Client: The target is a peptidyl-prolyl cis-trans isomerase whose site combines an aromatic pocket, a rim bearing both charges and a glycine-rich loop. How can a nanobody satisfy oily and polar surfaces so close together?

The target sequence is: MTELIIEDINLGTGDEAKAGQEVTVHYTGWLLDGGQKFDSSKDRNQSFSFPLGAGHVIKGWDQGVQGMKVGGVRKLTIPANLGYGARGAGGVIPPNATLVFEVELLAVN

The starting nanobody is: QLQLVESGGGLVQAGGSMRLSCAASRNIGNFVVGWHRQAPGKQRELVAKIIGGSTNYADSVKGRFTISRDNTKNTVYLQMNSLKVEDTAVYYCAAIETGRRDDYWGQGTQVTVSS

In silico complex, binder last:
């Protein structure tokens, strides 16, 4: 697959995330193939912030977080071309992996 | 932006122990850090990984290798016990911060286990 799949688990009621804003999220990530969890910010009790739409994160996040509202949770199914591609990442993300993230939007600034 | 330098490799007899160090140029507490190895003619394989306080190991090294982290020294360790000839490889550390696009790899350190 080559397209991002976005599924709203819970719609938020707060501010909407737009490109150019700093967003703060919690996330949990799995490999689609085999279902292995590879990371969760909740396990560290530490949220993650980034400038949305700026290319600082994988394309699937820059695309998939836009339009979320604070308090919302999205499931993002990210094909490799919008994730870590043929190279993977740090040997933790294998080559050509499709990723599944649950992303909770905590704040927009 | 992040440099990783492995050290501690060398020659060891089978049954012996060795500790590898991966020194980071800055704090890596938020990174998933892994040790990988590549034996001659084989694909590079993940040996162990650590994120926060959680660890995970390849089946081939469970019970023999231990990954640990000292954030005050920006260093991740791989303690290797009960070494076998098949553990001979170049060992690399690698780090990623999930969501970020870049990963970081060290240059590797050779481990040779003699019978």
């Amino acid at each position: 697959m080559t397209e991002l799949i976005i599924e709203d688990i819970n719609l938020g009621t707060g501010d909407e995330a737009k490109a150019g804003q700093e967003v703060t999220v919690h996330y949990t990530g799995w490999l689609l193939d085999g279902g292995q969890k590879f990371d969760s910010s909740k396990d560290r009790n530490q949220s993650f912030s980034f400038p949305l739409g700026a290319g600082h994160v994988i394309k699937g996040w820059d695309q998939g977080v836009q339009g979320m509202k604070v308090g919302g949770v999205r499931k993002l199914t990210i094909p490799a071309n919008l994730g870590y591609g043929a190279r993977g990442a740090g040997g933790v993300i294998p080559p050509n992996a499709t990723l599944v993230f649950e992303v909770e939007l905590l704040a927009v600034n | 932006q992040l440099q990783l330098v492995e050290s501690g490799g060398g020659l060891v007899q089978a049954g012996g122990s060795m500790r590898l160090s991966c020194a980071a140029s800055r704090n890596i507490g938020n990174f998933v850090v892994g040790w990988h190895r590549q034996a001659p003619g084989k694909q590079r394989e993940l040996v162990a990984k650590i994120i926060g306080g959680s660890t995970n190991y390849a089946d081939s090294v469970k019970g023999r290798f231990t990954i640990s982290r000292d954030n005050t020294k920006n260093t991740v360790y791989l303690q290797m016990n009960s070494l076998k000839v098949e553990d001979t490889a170049v060992y690399y550390c690698a780090a990623i911060e999930t969501g970020r696009r870049d990963d970081y790899w060290g240059q590797g350190t050779q481990v040779t286990v003699s019978s």

Consultant: At the start, its CDR3 loop reaches into the pocket, CDR1 and CDR2 meet the rim, and framework residues lie against the target's glycines. All structures and outcomes here are computed, not measured. Numbering runs sequentially along each chain, with no antibody scheme.

Client: What does the trial of I51V+I96F+E97R, in CDR2 and CDR3, give?

Consultant: The predicted effect is positive, making this the running best. Binder I96 rests on target A89, whereas F96 also reaches V92 and I93, suggesting that the ring covers this hydrophobic patch better. V51 keeps target D39 but leaves R44, and R97 gives up the glutamate's packing on target F48. No single substitution can take the credit.

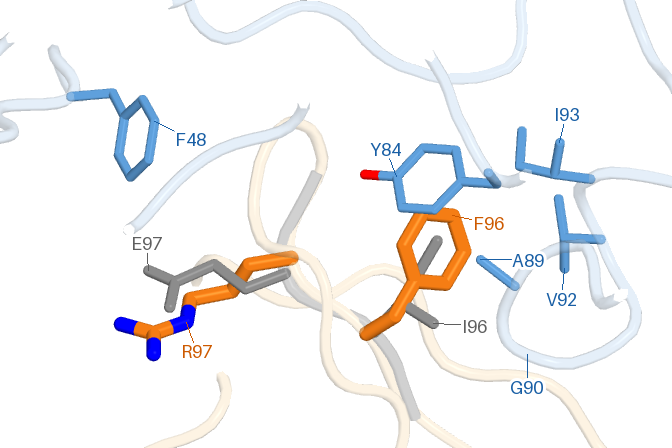
I96F and E97R near target F48, Y84, A89, V92 and I93, with old side chains gray, new ones orange and target residues blue. Each close-up shows one of several predicted models, with close polar atoms joined by dashes; some don't hold up in repeat predictions, and the text doesn't count them.

Client: What about D103G, late in CDR3?

Consultant: Its predicted effect is strongly negative, so D103 stays. The aspartate forms a salt bridge with target R87, packs against A89 and G90, and hydrogen-bonds to the G90 backbone. With glycine, the nanobody has no reliable placement, which suggests that this side chain is an anchor.

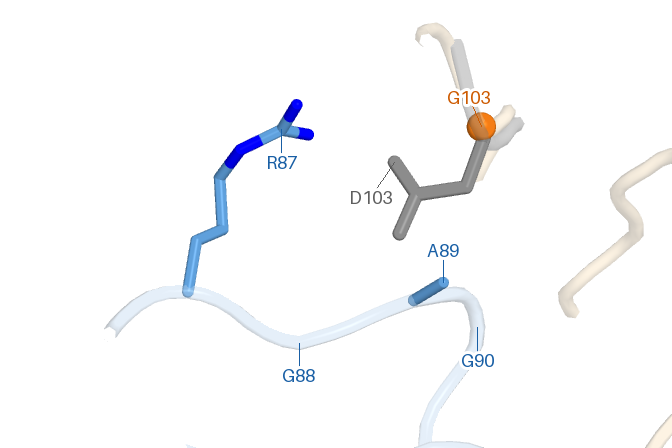
D103G beside target R87, G88, A89 and G90.

Client: And G99F, in the middle of CDR3?

Consultant: The predicted effect is negative, and glycine remains. Binder G99 makes backbone hydrogen bonds to target I58 and Y84. F99 keeps both and adds packing against target Y27, F48, V57 and W61, but binder R100 loses its backbone bond to target Y84. Fitting a side chain here may strain the loop more than the new packing repays.

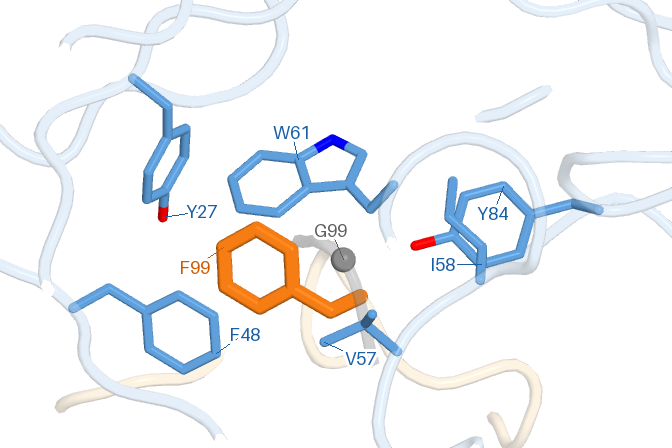
G99F among target Y27, F48, V57, I58, W61 and Y84.

Client: How does N56S in CDR2 fare?

Consultant: It is neutral in the prediction and is not carried forward. The asparagine only grazes target Q36 and serine has no lasting contact, so there seems little to lose. Binder K49 gains a hydrogen bond to the backbone of target F38, without evident benefit.

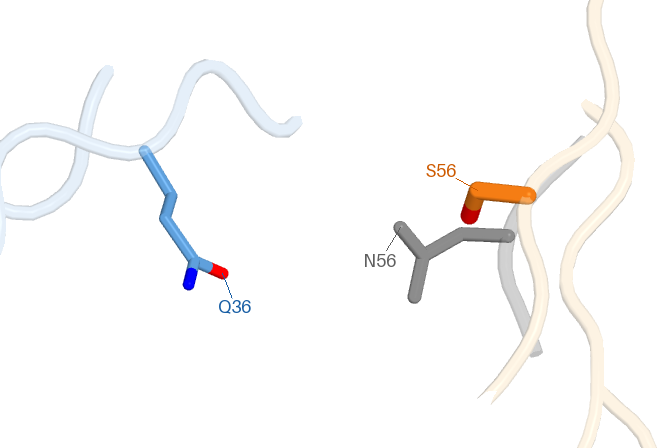
N56S near target Q36.

Client: What happens with N30Q+V32L+K49L, across CDR1 and CDR2?

Consultant: The predicted effect is negligible, so the running best stands. Q30 settles against target Q46, which asparagine only brushes. L32 retains target D39 but loses V92, while L49 touches target V92 as lysine does. Elsewhere, binder F96 and R101 gain contacts while L46, V51 and A94 lose some, and these shifts may cancel.

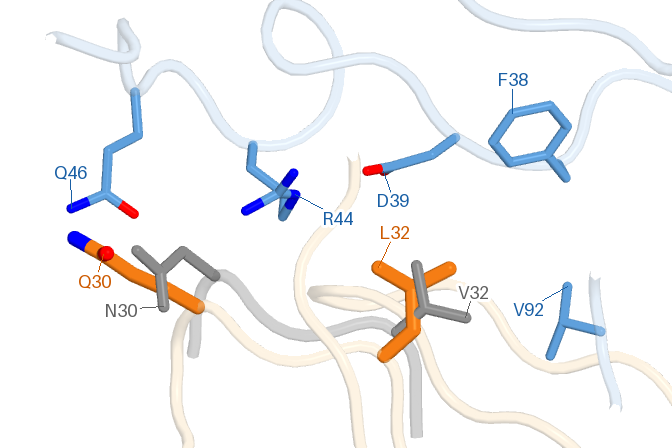
V32L and N30Q with target F38, D39, R44, Q46 and V92.

Client: And N30D+R97N+G99K, in CDR1 and CDR3?

Consultant: This trial has a negative predicted effect and is set aside. D30 gains a backbone hydrogen bond to target R44, and N97, like arginine, hardly meets target Y84. K99 enters the pocket and hydrogen-bonds to target Y27, but loses the bond to Y84 and brings its positive charge near R44. Binder T98 also loses its packing on target Y27 and F101. Crowding by lysine is plausible, though not isolated.

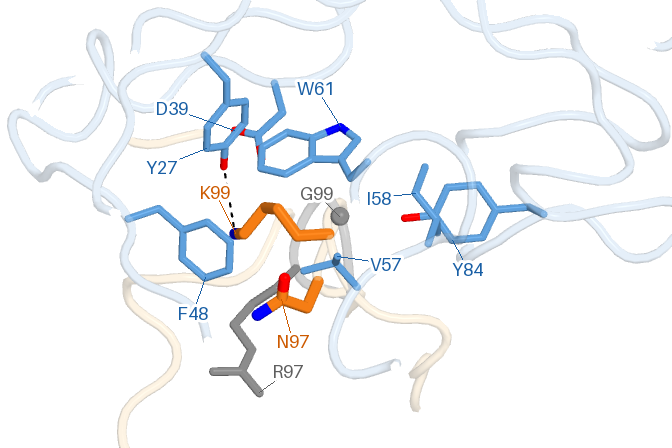
G99K and R97N with target Y27, D39, F48, I58, W61 and Y84.

Client: What about S54I+N56D+R100L, in CDR2 and CDR3?

Consultant: The predicted effect is strongly positive, and all three enter the running best. I54 packs against target D43, where serine has no stable partner. D56 still just skims target Q36. L100 preserves arginine's packing on target F48 and its backbone bond to Y84. Binder R97 now hydrogen-bonds to target Y27 and packs on F48, despite nearby R44. Added rim packing and an uncharged side chain beside the aromatic pocket could both help, but their shares are unknown.

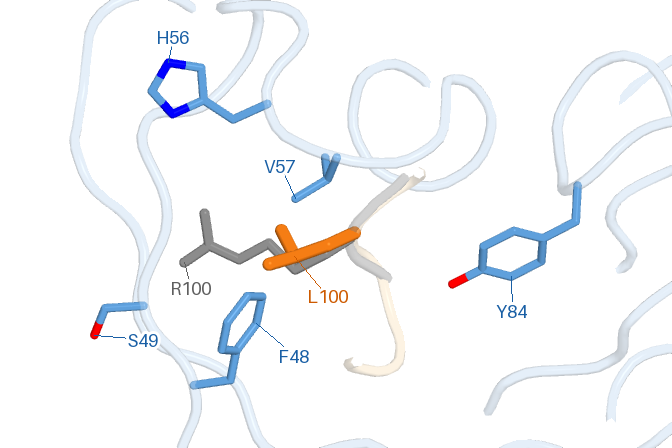
R100L beside target F48, S49, H56, V57 and Y84.

Client: What does D56Y do in CDR2?

Consultant: It has a large negative predicted effect, so aspartate is retained. Both residues scarcely reach target Q36, and the local contacts do not explain the result. Farther away, binder V32 and L46 lose target V92 and binder A94 loses target G90 while other contacts form, perhaps reflecting a shift in how the nanobody sits.

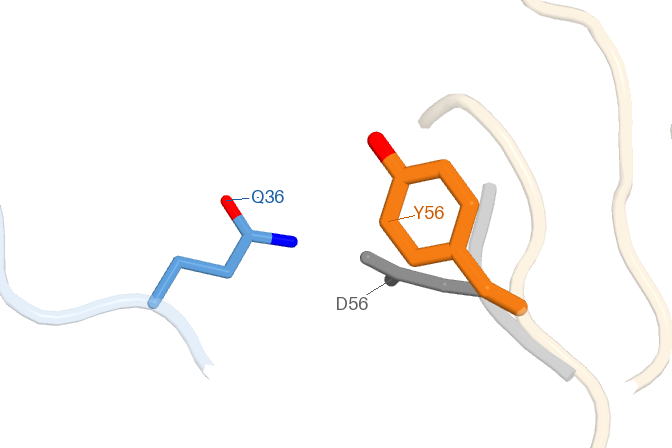
D56Y near target Q36.

Client: And R101P in CDR3?

Consultant: Here the predicted effect is positive, and P101 joins the running best. Arginine hydrogen-bonds to the backbone of target G55 and packs on I58. Proline trades these for packing on target V57 and keeps the backbone bond to R87. Its ring restricts the backbone, which may hold CDR3 in a suitable shape.

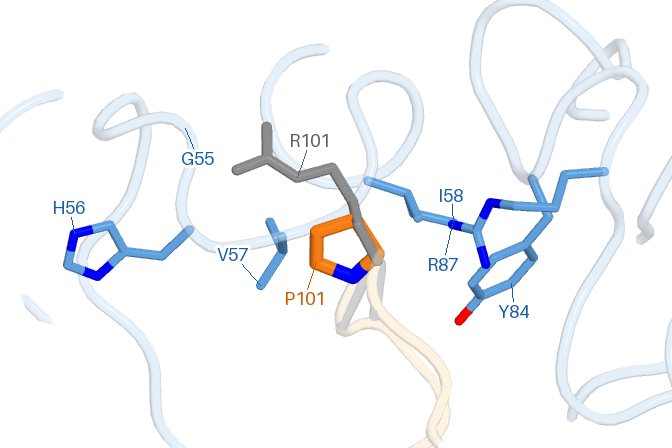
R101P with target G55, V57, I58, Y84 and R87.

Client: How about V32I in CDR1?

Consultant: The prediction is essentially unchanged, and valine stays. Isoleucine keeps target D39 but loses V92. Binder V51 and F96 pick up target R44 and G90 respectively, while binder R97 loses its bond to target Y27, apparently an even exchange.

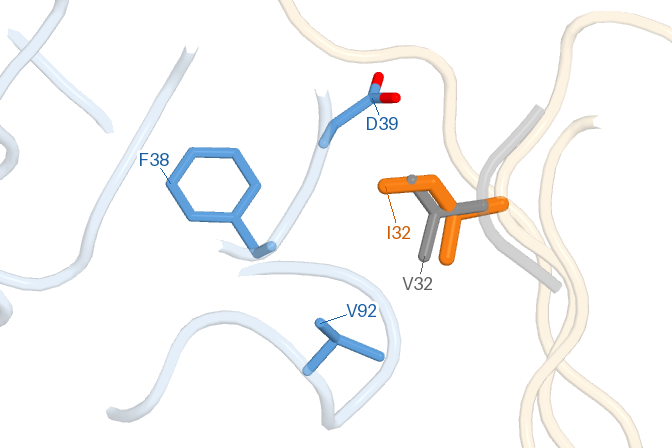
V32I beside target F38, D39 and V92.

Client: What comes of V51Q+F96I+G99T, in CDR2 and CDR3?

Consultant: The predicted effect is strongly negative, and none is kept. Q51 swaps packing on target D39 for a hydrogen bond, and I96 loses target I93. T99 contacts the pocket's aromatic rings but drops its backbone bond to target Y84. Binder L46 and K49 also leave target V92, and binder I54 leaves target D43. The lost packing may matter, but blame cannot be assigned to one substitution.

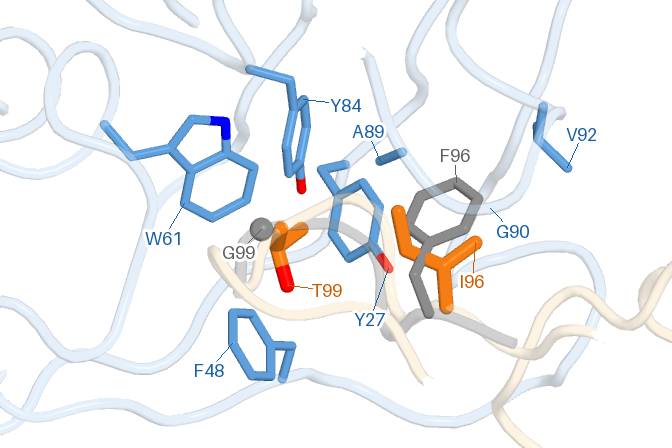
G99T and F96I with target Y27, F48, W61, Y84, A89 and V92.

Client: And F96M alone?

Consultant: That is negative in the prediction, so F96 remains. Phenylalanine spans target Y84, A89, V92 and I93. Methionine misses target V92, and binder L46 loses it too. A broad, rigid ring seems to suit this patch better than a flexible chain.

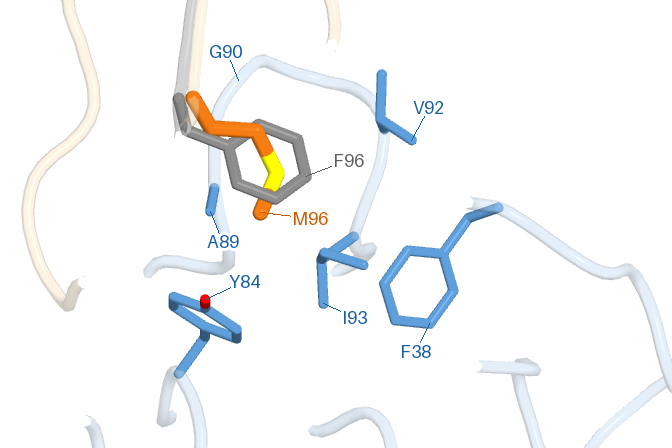
F96M among target F38, Y84, A89, V92 and I93.

Client: What about R97E+G99Y+P101M, all in CDR3?

Consultant: Together they have a strongly negative predicted effect, leaving the running best as it is. E97 exchanges arginine's contacts with target Y27 and F48 for a backbone bond to Y84. Y99 adds aromatic packing in the pocket, and M101 meets target I58 and Y84 instead of V57. Replacing both glycine and proline may spoil the loop's preferred shape, though this trial cannot separate the causes.

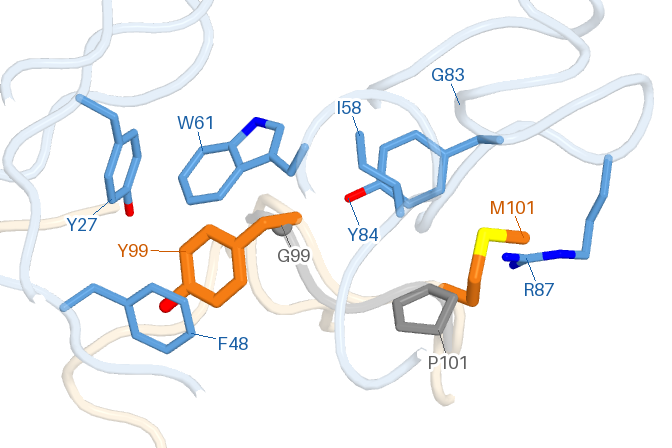
G99Y and P101M with target Y27, F48, I58, W61, Y84 and R87.

Client: How does V51K+G99S+D103Q, in CDR2 and CDR3, turn out?

Consultant: The predicted effect is strongly negative, and the set is dropped. No dependable pose emerges, so new contacts cannot be described. The substitutions alter residues that meet target D39, I58 and R87. Glutamine cannot form aspartate's salt bridge, which would fit the D103G result, but the other two may contribute.

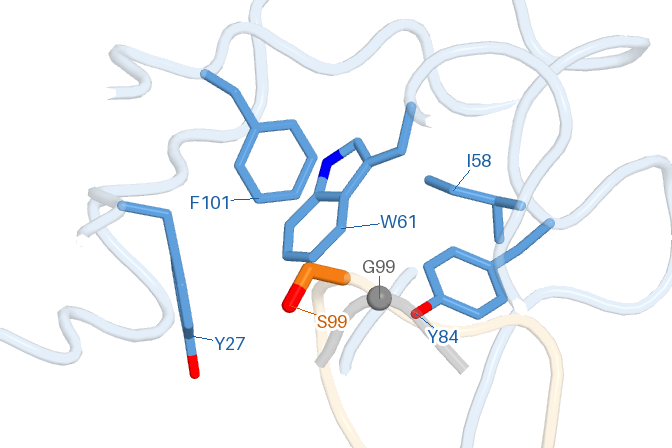
G99S, laid onto the earlier design's pose, near target Y27, I58, W61, Y84 and F101.

Client: And the adjacent CDR3 substitutions F96W+R97V+T98M?

Consultant: Their predicted effect is also strongly negative, so they are discarded. Again the placement is uncertain. In the running best, F96 covers the hydrophobic patch, R97 meets target Y27 and F48, and T98 nestles among target Y27, F38, D39 and F101, hydrogen-bonding to D39. Methionine lacks that hydroxyl and tryptophan may be too bulky, but both explanations are conjecture.

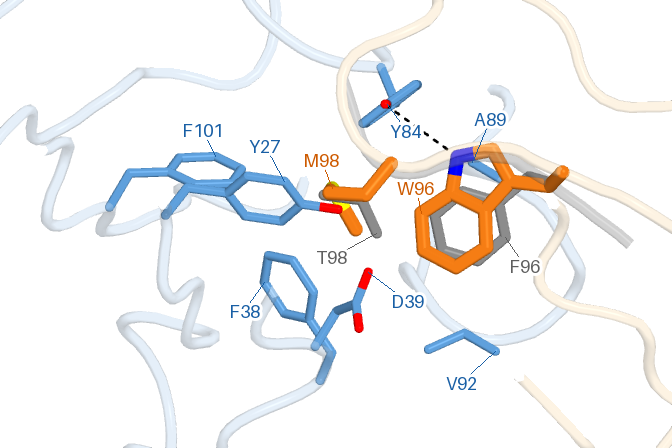
T98M and F96W with target Y27, F38, D39, Y84, V92 and F101.

Client: What does F31Y in CDR1 do?

Consultant: The predicted effect is neutral, and F31 stays. Neither ring makes a persistent target contact, so the added hydroxyl presumably finds no partner there.

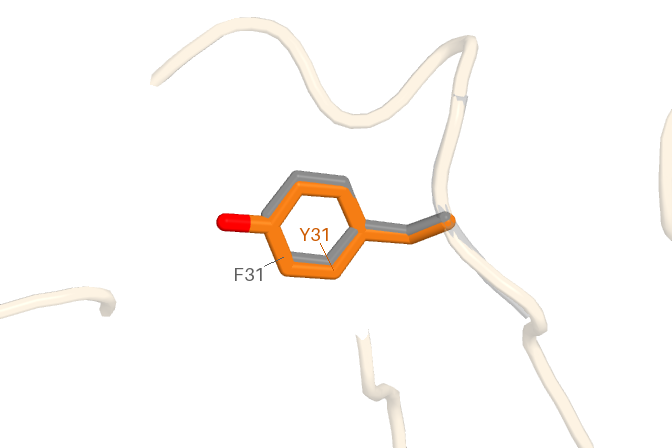
F31Y, with no target residue close enough to draw.

Client: And G29I, in the same loop?

Consultant: It leaves the prediction about the same and is not adopted. Glycine has no steady contact, and isoleucine merely brushes target R44. Binder N30 gains packing and a hydrogen bond with that arginine, to no clear advantage.

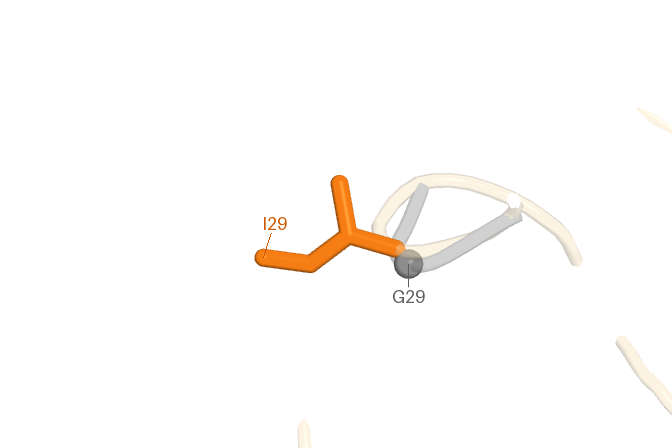
G29I, with no target residue near enough to show.

Client: Which design is best overall?

Consultant: The one carrying I51V+S54I+N56D+I96F+E97R+R100L+R101P. Relative to the start, the predicted effect is strongly positive, and the interface is modelled with confidence.

Its sequence is: QLQLVESGGGLVQAGGSMRLSCAASRNIGNFVVGWHRQAPGKQRELVAKIVGGITDYADSVKGRFTISRDNTKNTVYLQMNSLKVEDTAVYYCAAFRTGLPDDYWGQGTQVTVSS

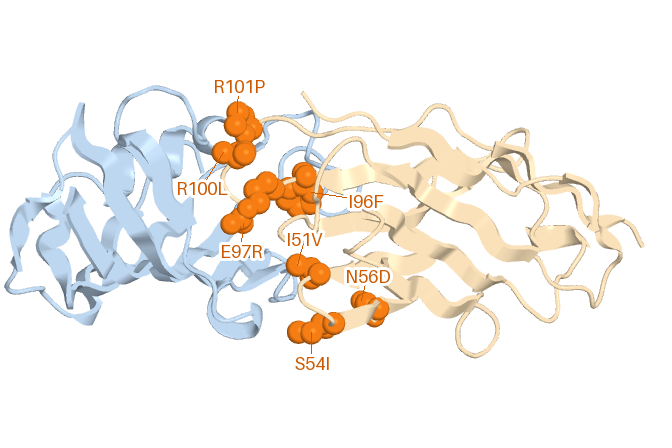
The whole final complex, with the target pale blue, the binder pale orange and side chains that differ from the start as orange spheres.

Client: So what does this target want from a binder?

Consultant: The predictions favor an interface carried by CDR3: phenylalanine at 96 over the hydrophobic patch, glycine at 99 bonding through its backbone, proline at 101, and aspartate at 103 opposite target R87. Small, hydroxyl-bearing T98 beside target D39, and R97 and L100 against target F48, also belong to the favored design, though they are only varied in combinations.

Around that core, binder H36 and W105 lie on the glycine-rich loop, binder V32, L46 and K49 meet target V92, and aliphatic V51 and I54 line the rim. The substitutions tried at binder positions 29 to 32 offer no gain. The predictions argue against tyrosine at 56, methionine at 96, losing the acid at 103, and adding a side chain at 99, even one that makes new contacts in the pocket.